# Nanobody substitutions against an XRE-family HTH domain

The target is the XRE-family HTH domain of a DNA-binding transcriptional regulator from Lactobacillales.

Target sequence: MLLGERLKETRQRKGVSQSTVAEHLNISRQSISKWENNSSYPDLDNLVRLSEYYEVTVDDLLKENQGLKKNRSKQ

Starting nanobody, numbered sequentially along the chain: QVQLVESGGGLVQAGGSLRLSCAASGSTSGLFVMGWYRQAPGKQREVVATSASGRSPWYADSVKGRFTISRDNDKNTVDLQMNNLKPEDTADYYCRAAHDVDDDDDPDYWGQGTQVTVSS

Every structure and binding outcome here comes from computation, not from experimental measurement.

1. What does Gly54Glu do in the nanobody's CDR2? It is predicted to be severely damaging. Gly54 has no lasting contact with the target, and the variant yields no reliable pose, so contacts cannot explain the result. The loop may need glycine's backbone freedom.

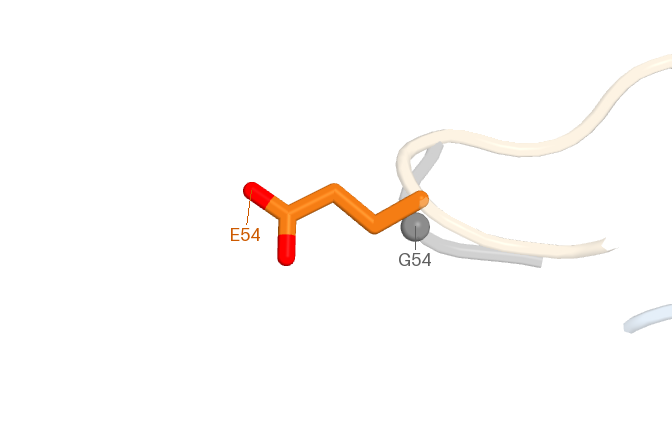
Gly54Glu on the earlier pose, with no target residue near enough to draw; close-ups show old side chains gray, new ones orange and target residues blue. The close-ups each come from a single predicted structure, whose polar contacts are dashed; the text follows the consensus of the predictions, so the two can differ.

2. How does Val101Thr, in CDR3, compare with the working design? Predicted affinity falls sharply. Val101 rests against the target's Gly15 and Val16, whereas the variant cannot be placed with confidence. Threonine is nearly valine's shape, which suggests that this patch disfavors a hydroxyl.

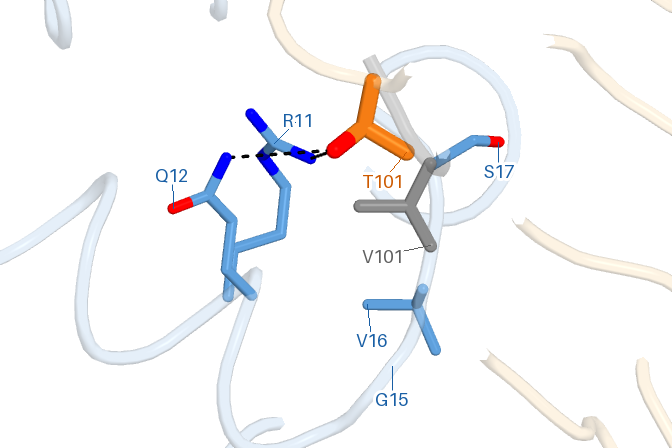
Val101Thr beside target Arg11, Gln12, Gly15, Val16 and Ser17.

3. What happens with Val101Ser? It comes out far behind in the prediction, with no dependable pose. Serine is polar and smaller than valine, so it probably gives up the nonpolar contact with target Gly15 and Val16.

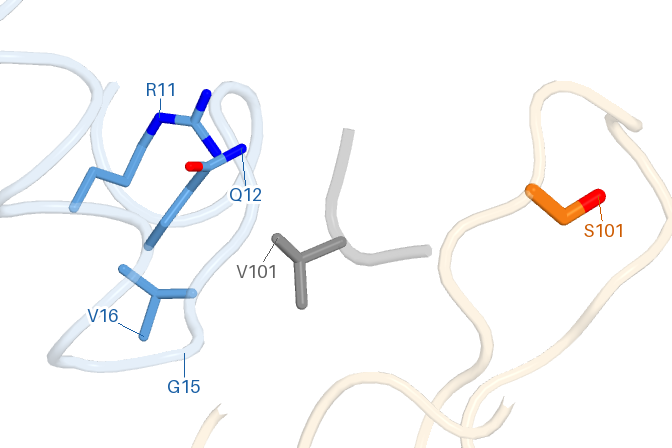
Val101Ser on the earlier pose, with target Arg11, Gln12, Gly15 and Val16.

4. How does Val33Asn fare in CDR1? Binding is predicted to weaken greatly. Val33 only grazes target Gly15, which hardly explains why the modelled complex becomes uncertain. A polar amide may disturb the nanobody's own packing.

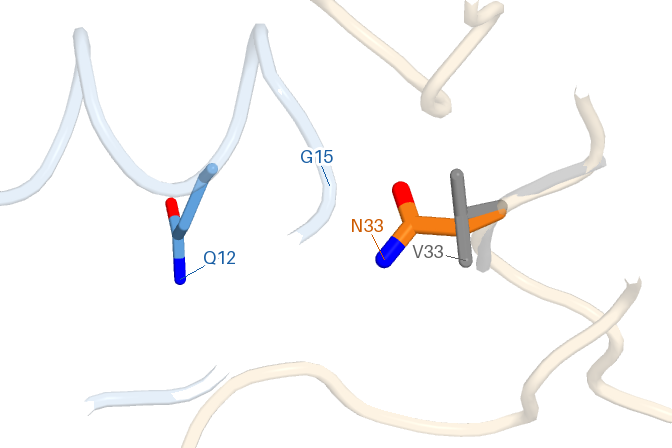
Val33Asn on the earlier pose, near target Gln12 and Gly15.

5. What follows from Thr50Leu in CDR2? The variant is predicted to bind much more weakly and has no convincing pose. Thr50 lies against target Lys14 and hydrogen-bonds to its backbone. Leucine has no hydroxyl for that bond, and its extra bulk may not fit.

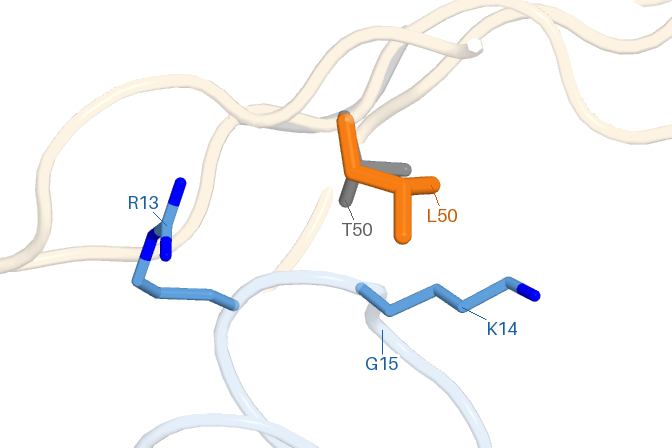
Thr50Leu on the earlier pose, with target Arg13, Lys14 and Gly15.

6. What is the effect of Arg55Asn in CDR2? Predicted affinity drops steeply. Arg55 hydrogen-bonds to Gln12 and leans on Arg13, both in a target helix, while the variant's placement is unreliable. Asparagine can form hydrogen bonds but may be too short to cover this surface.

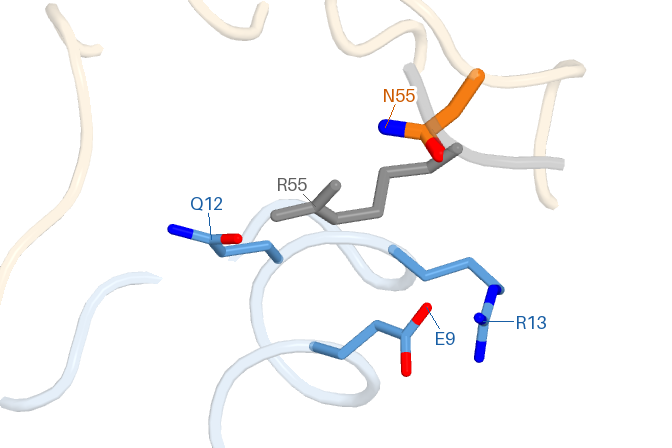
Arg55Asn beside target Glu9, Gln12 and Arg13.

7. Where does Phe32Tyr, in CDR1, stand? It comes out behind in the prediction. Phe32 packs against target Gln12, which tyrosine merely brushes. Elsewhere, the nanobody's Arg55 gains packing on Gln12 and Val101's backbone bonds to target Arg11, but Trp58 loses its hydrogen bond to the backbone of target Tyr54. The added hydroxyl may shift the fit.

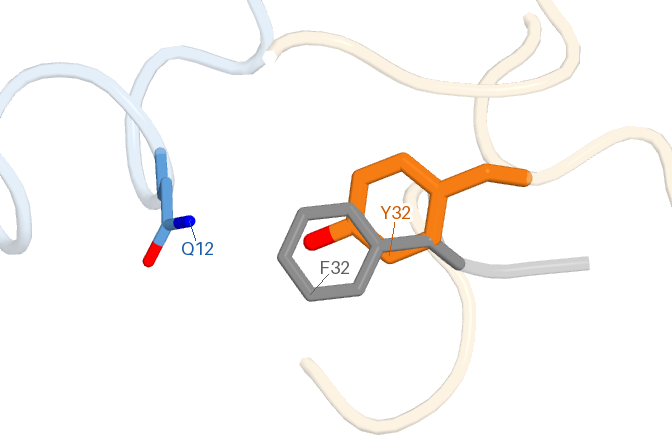
Phe32Tyr beside target Gln12.

8. What does Arg96Gly do in CDR3? It is predicted to be highly damaging, and no trustworthy pose emerges. Arg96 hydrogen-bonds to the backbone of Gly15 in a target loop. Glycine removes the side chain that donates this bond and may also loosen the base of CDR3.

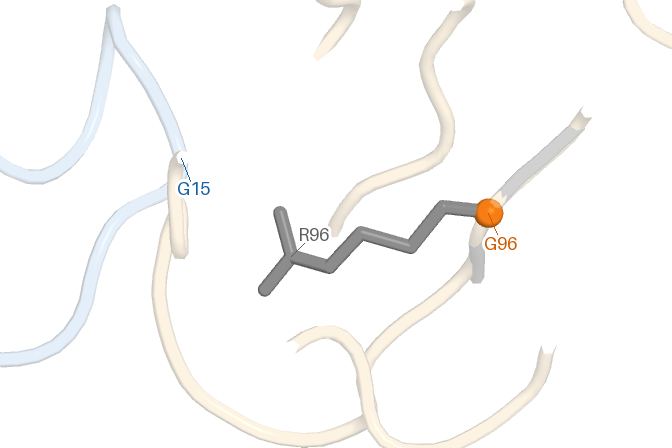
Arg96Gly on the earlier pose, near target Gly15.

9. How does Trp58Tyr perform in CDR2? It is predicted to weaken binding. Trp58 packs against target Arg13, Lys14 and Glu55 and hydrogen-bonds to the backbone of Tyr54. Tyrosine still covers Arg13 and Lys14, but trades the Tyr54 bond and Glu55 packing for a hydrogen bond to Glu55. The broader indole ring seems to fill the site better.

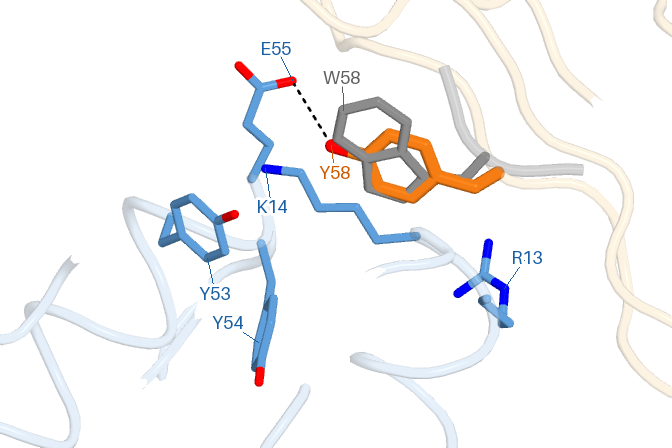
Trp58Tyr among target Arg13, Lys14, Tyr53, Tyr54 and Glu55.

10. What comes of Asp104Phe in CDR3? Predicted affinity falls a long way, and the pose becomes uncertain. Asp104 makes only glancing contact with target Ser19, too little to account for this. A large nonpolar ring might reshape this acidic loop.

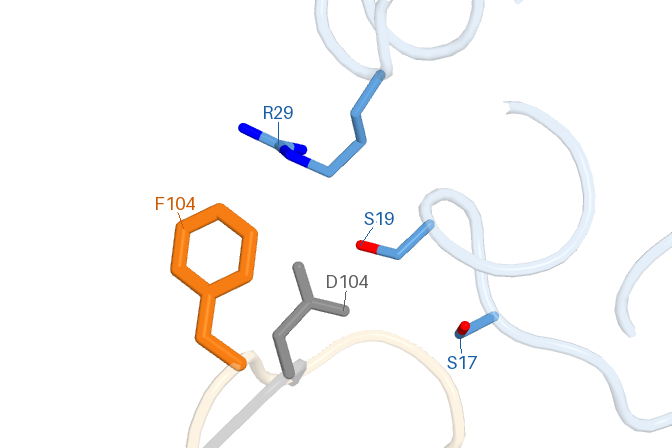
Asp104Phe on the earlier pose, near target Ser17, Ser19 and Arg29.

11. How does Arg55Tyr compare? It is predicted to bind more tightly and becomes the working design. Tyrosine keeps the hydrogen bond to target Gln12 and the contact with Arg13, and adds packing against Glu9 and Gln12. Its ring plausibly offers reach and surface that asparagine lacks, without placing a positive charge beside Arg13.

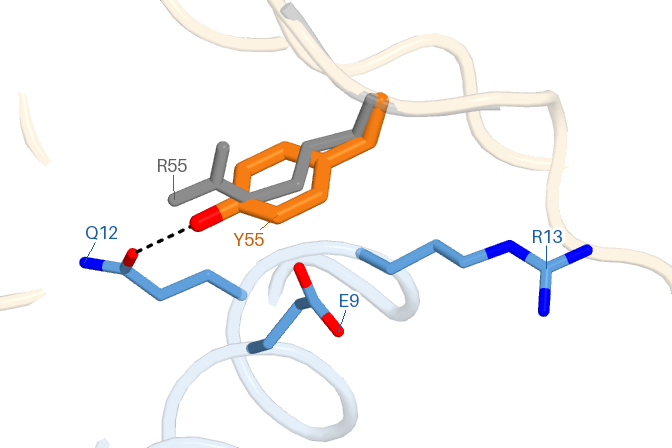
Arg55Tyr beside target Glu9, Gln12 and Arg13.

12. With Tyr55 in place, what does Val101Gln do? It comes out far behind in the prediction and cannot be positioned reliably. Glutamine is longer than valine but polar, like threonine and serine. Together, these results suggest that target Gly15 and Val16 prefer a nonpolar partner.

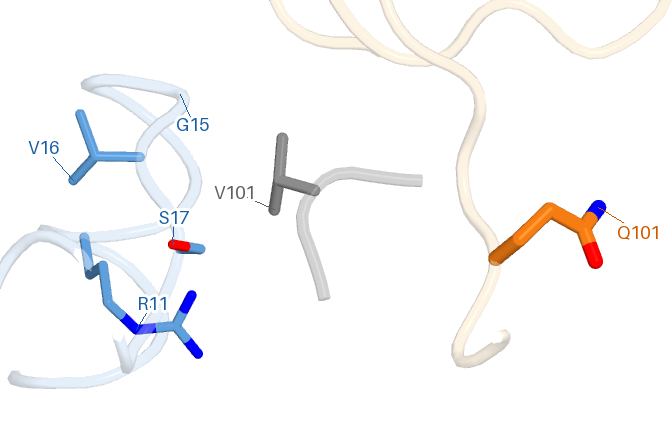
Val101Gln on the earlier pose, with target Arg11, Gly15, Val16 and Ser17.

13. What happens with Ala52Tyr in CDR2? Binding is predicted to be much weaker, with no credible pose. Ala52 lightly touches target Gln12 and Arg13. So close to the helix, there may be no room for an aromatic ring.

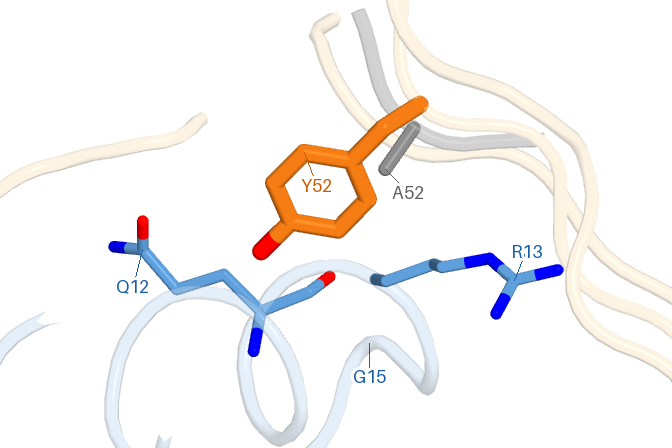
Ala52Tyr on the earlier pose, with target Gln12, Arg13 and Gly15.

14. How does Trp58Leu fare? It is predicted to be very damaging, leaving the complex poorly defined. Leucine can neither reproduce tryptophan's bond to the backbone of target Tyr54 nor lay a flat face across Arg13 and Lys14. Tyrosine's milder loss in round 9 suggests that an aromatic ring matters here.

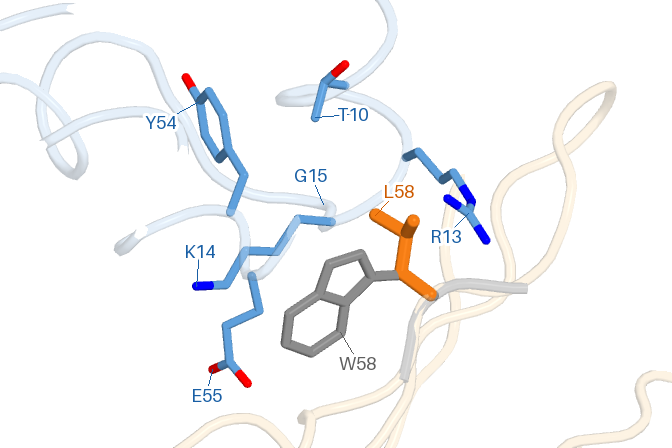
Trp58Leu on the earlier pose, among target Thr10, Arg13, Lys14, Gly15, Tyr54 and Glu55.

15. What is the effect of Ser56Leu in CDR2? Predicted affinity rises, and the substitution joins Tyr55 in the working design. Serine's side-chain hydrogen bond to target Arg13 goes, while the bond from the residue's backbone stays. Leu56 packs against target Lys70 and forms a backbone-to-backbone hydrogen bond with Leu68. The nanobody's Gly54 now pairs likewise with Lys70, and Tyr55 settles against Leu68 and Lys69. Leucine appears to help recruit the target's C-terminal loop, perhaps by meeting the hydrocarbon portion of Lys70.

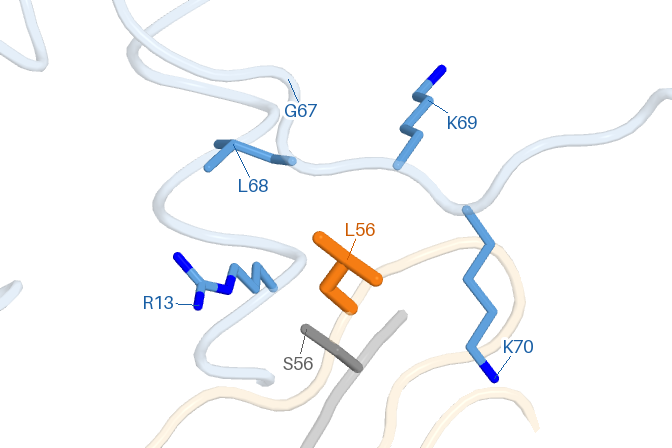
Ser56Leu with target Arg13, Gly67, Leu68, Lys69 and Lys70.

16. What does Pro57Tyr do in CDR2? Predicted affinity falls heavily, and no reliable pose remains. Pro57 hydrogen-bonds to target Arg13 through its backbone, which tyrosine could in principle also do. Proline's rigid ring may hold that backbone in position.

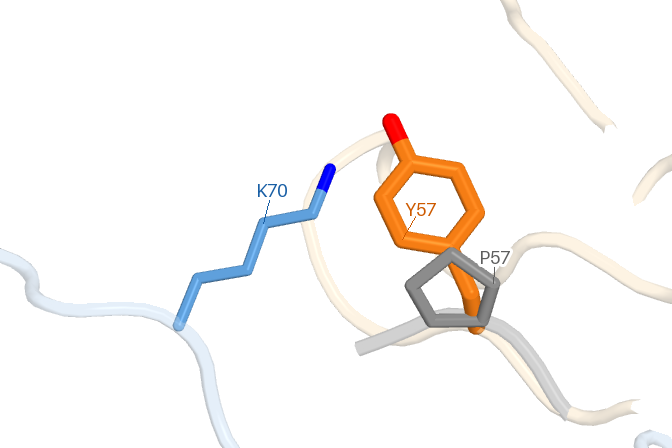
Pro57Tyr on the earlier pose, near target Lys70.

17. How does Arg96Lys compare? It is predicted to bind more weakly. Lysine preserves the hydrogen bond to the backbone of target Gly15, and the nanobody's Thr50 gains one to the backbone of Arg13, so the contacts leave the decline unexplained. Given glycine's larger loss, a long donor seems useful, with arginine's flat guanidinium perhaps fitting best.

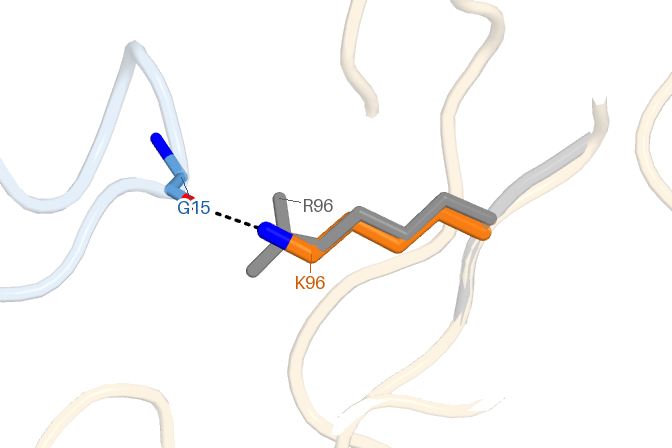
Arg96Lys beside target Gly15.

18. What follows from Pro57Thr? It comes out far behind in the prediction, without a dependable pose for the backbone bond to target Arg13. Threonine is much smaller than tyrosine, so the shared problem is more likely the loss of proline's constraint than added bulk.

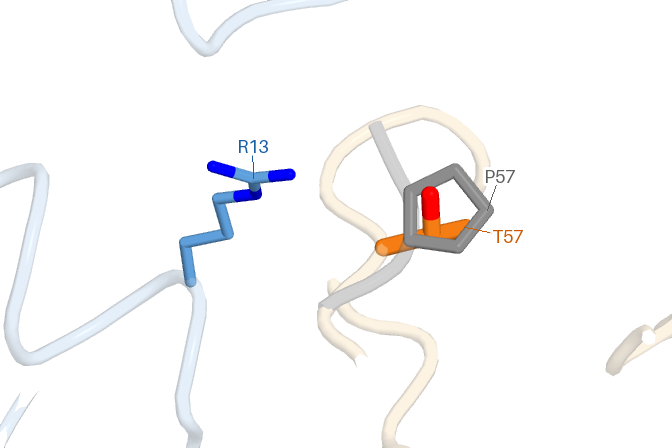
Pro57Thr on the earlier pose, near target Arg13.

The best design overall carries Arg55Tyr/Ser56Leu. It comes out far ahead of the starting nanobody in the prediction, with a confidently modelled interface.

Final sequence: QVQLVESGGGLVQAGGSLRLSCAASGSTSGLFVMGWYRQAPGKQREVVATSASGYLPWYADSVKGRFTISRDNDKNTVDLQMNNLKPEDTADYYCRAAHDVDDDDDPDYWGQGTQVTVSS

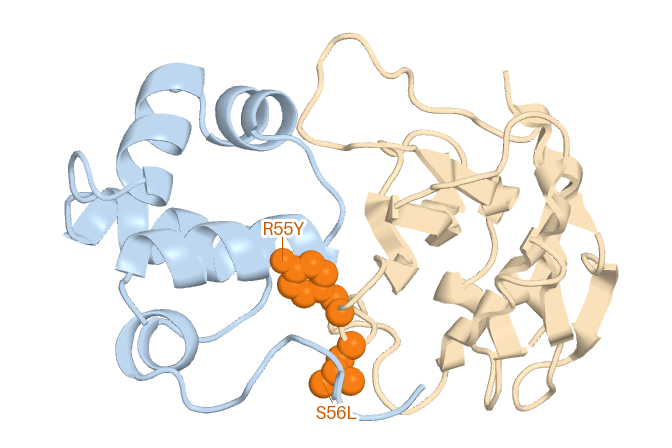
The final complex, with the target pale blue, the nanobody pale orange and the substituted side chains as orange spheres.

The predictions favor a binder that covers the target's helix end and adjoining loop, from Glu9 to Val16, and also reaches Tyr54, Glu55 and Leu68 to Lys70. CDR2 carries much of this interface. It does best with a hydrogen-bonding aromatic at 55, leucine at 56 and tryptophan's broad ring at 58. Thr50 supplies a small donor for the backbone of target Lys14, Ala52 stays compact, and Gly54 and Pro57 probably maintain the loop's shape.

In CDR3, the predictions favor arginine at 96 for the backbone of target Gly15 and nonpolar valine at 101 against Gly15 and Val16. The nanobody's Asp102 forms a salt bridge with target Arg11, its Val47 packs against Lys14, and its Asp61 contacts Glu55 despite their like charges, though no round tests these positions.

The predictions argue against polar replacements for the nanobody's Val33 or Val101, bulky ones at 50, 52 or 104, a short side chain at 55, a smaller one at 58, and giving up Gly54 or Pro57. Even the conservative Phe32Tyr and Arg96Lys lower predicted affinity.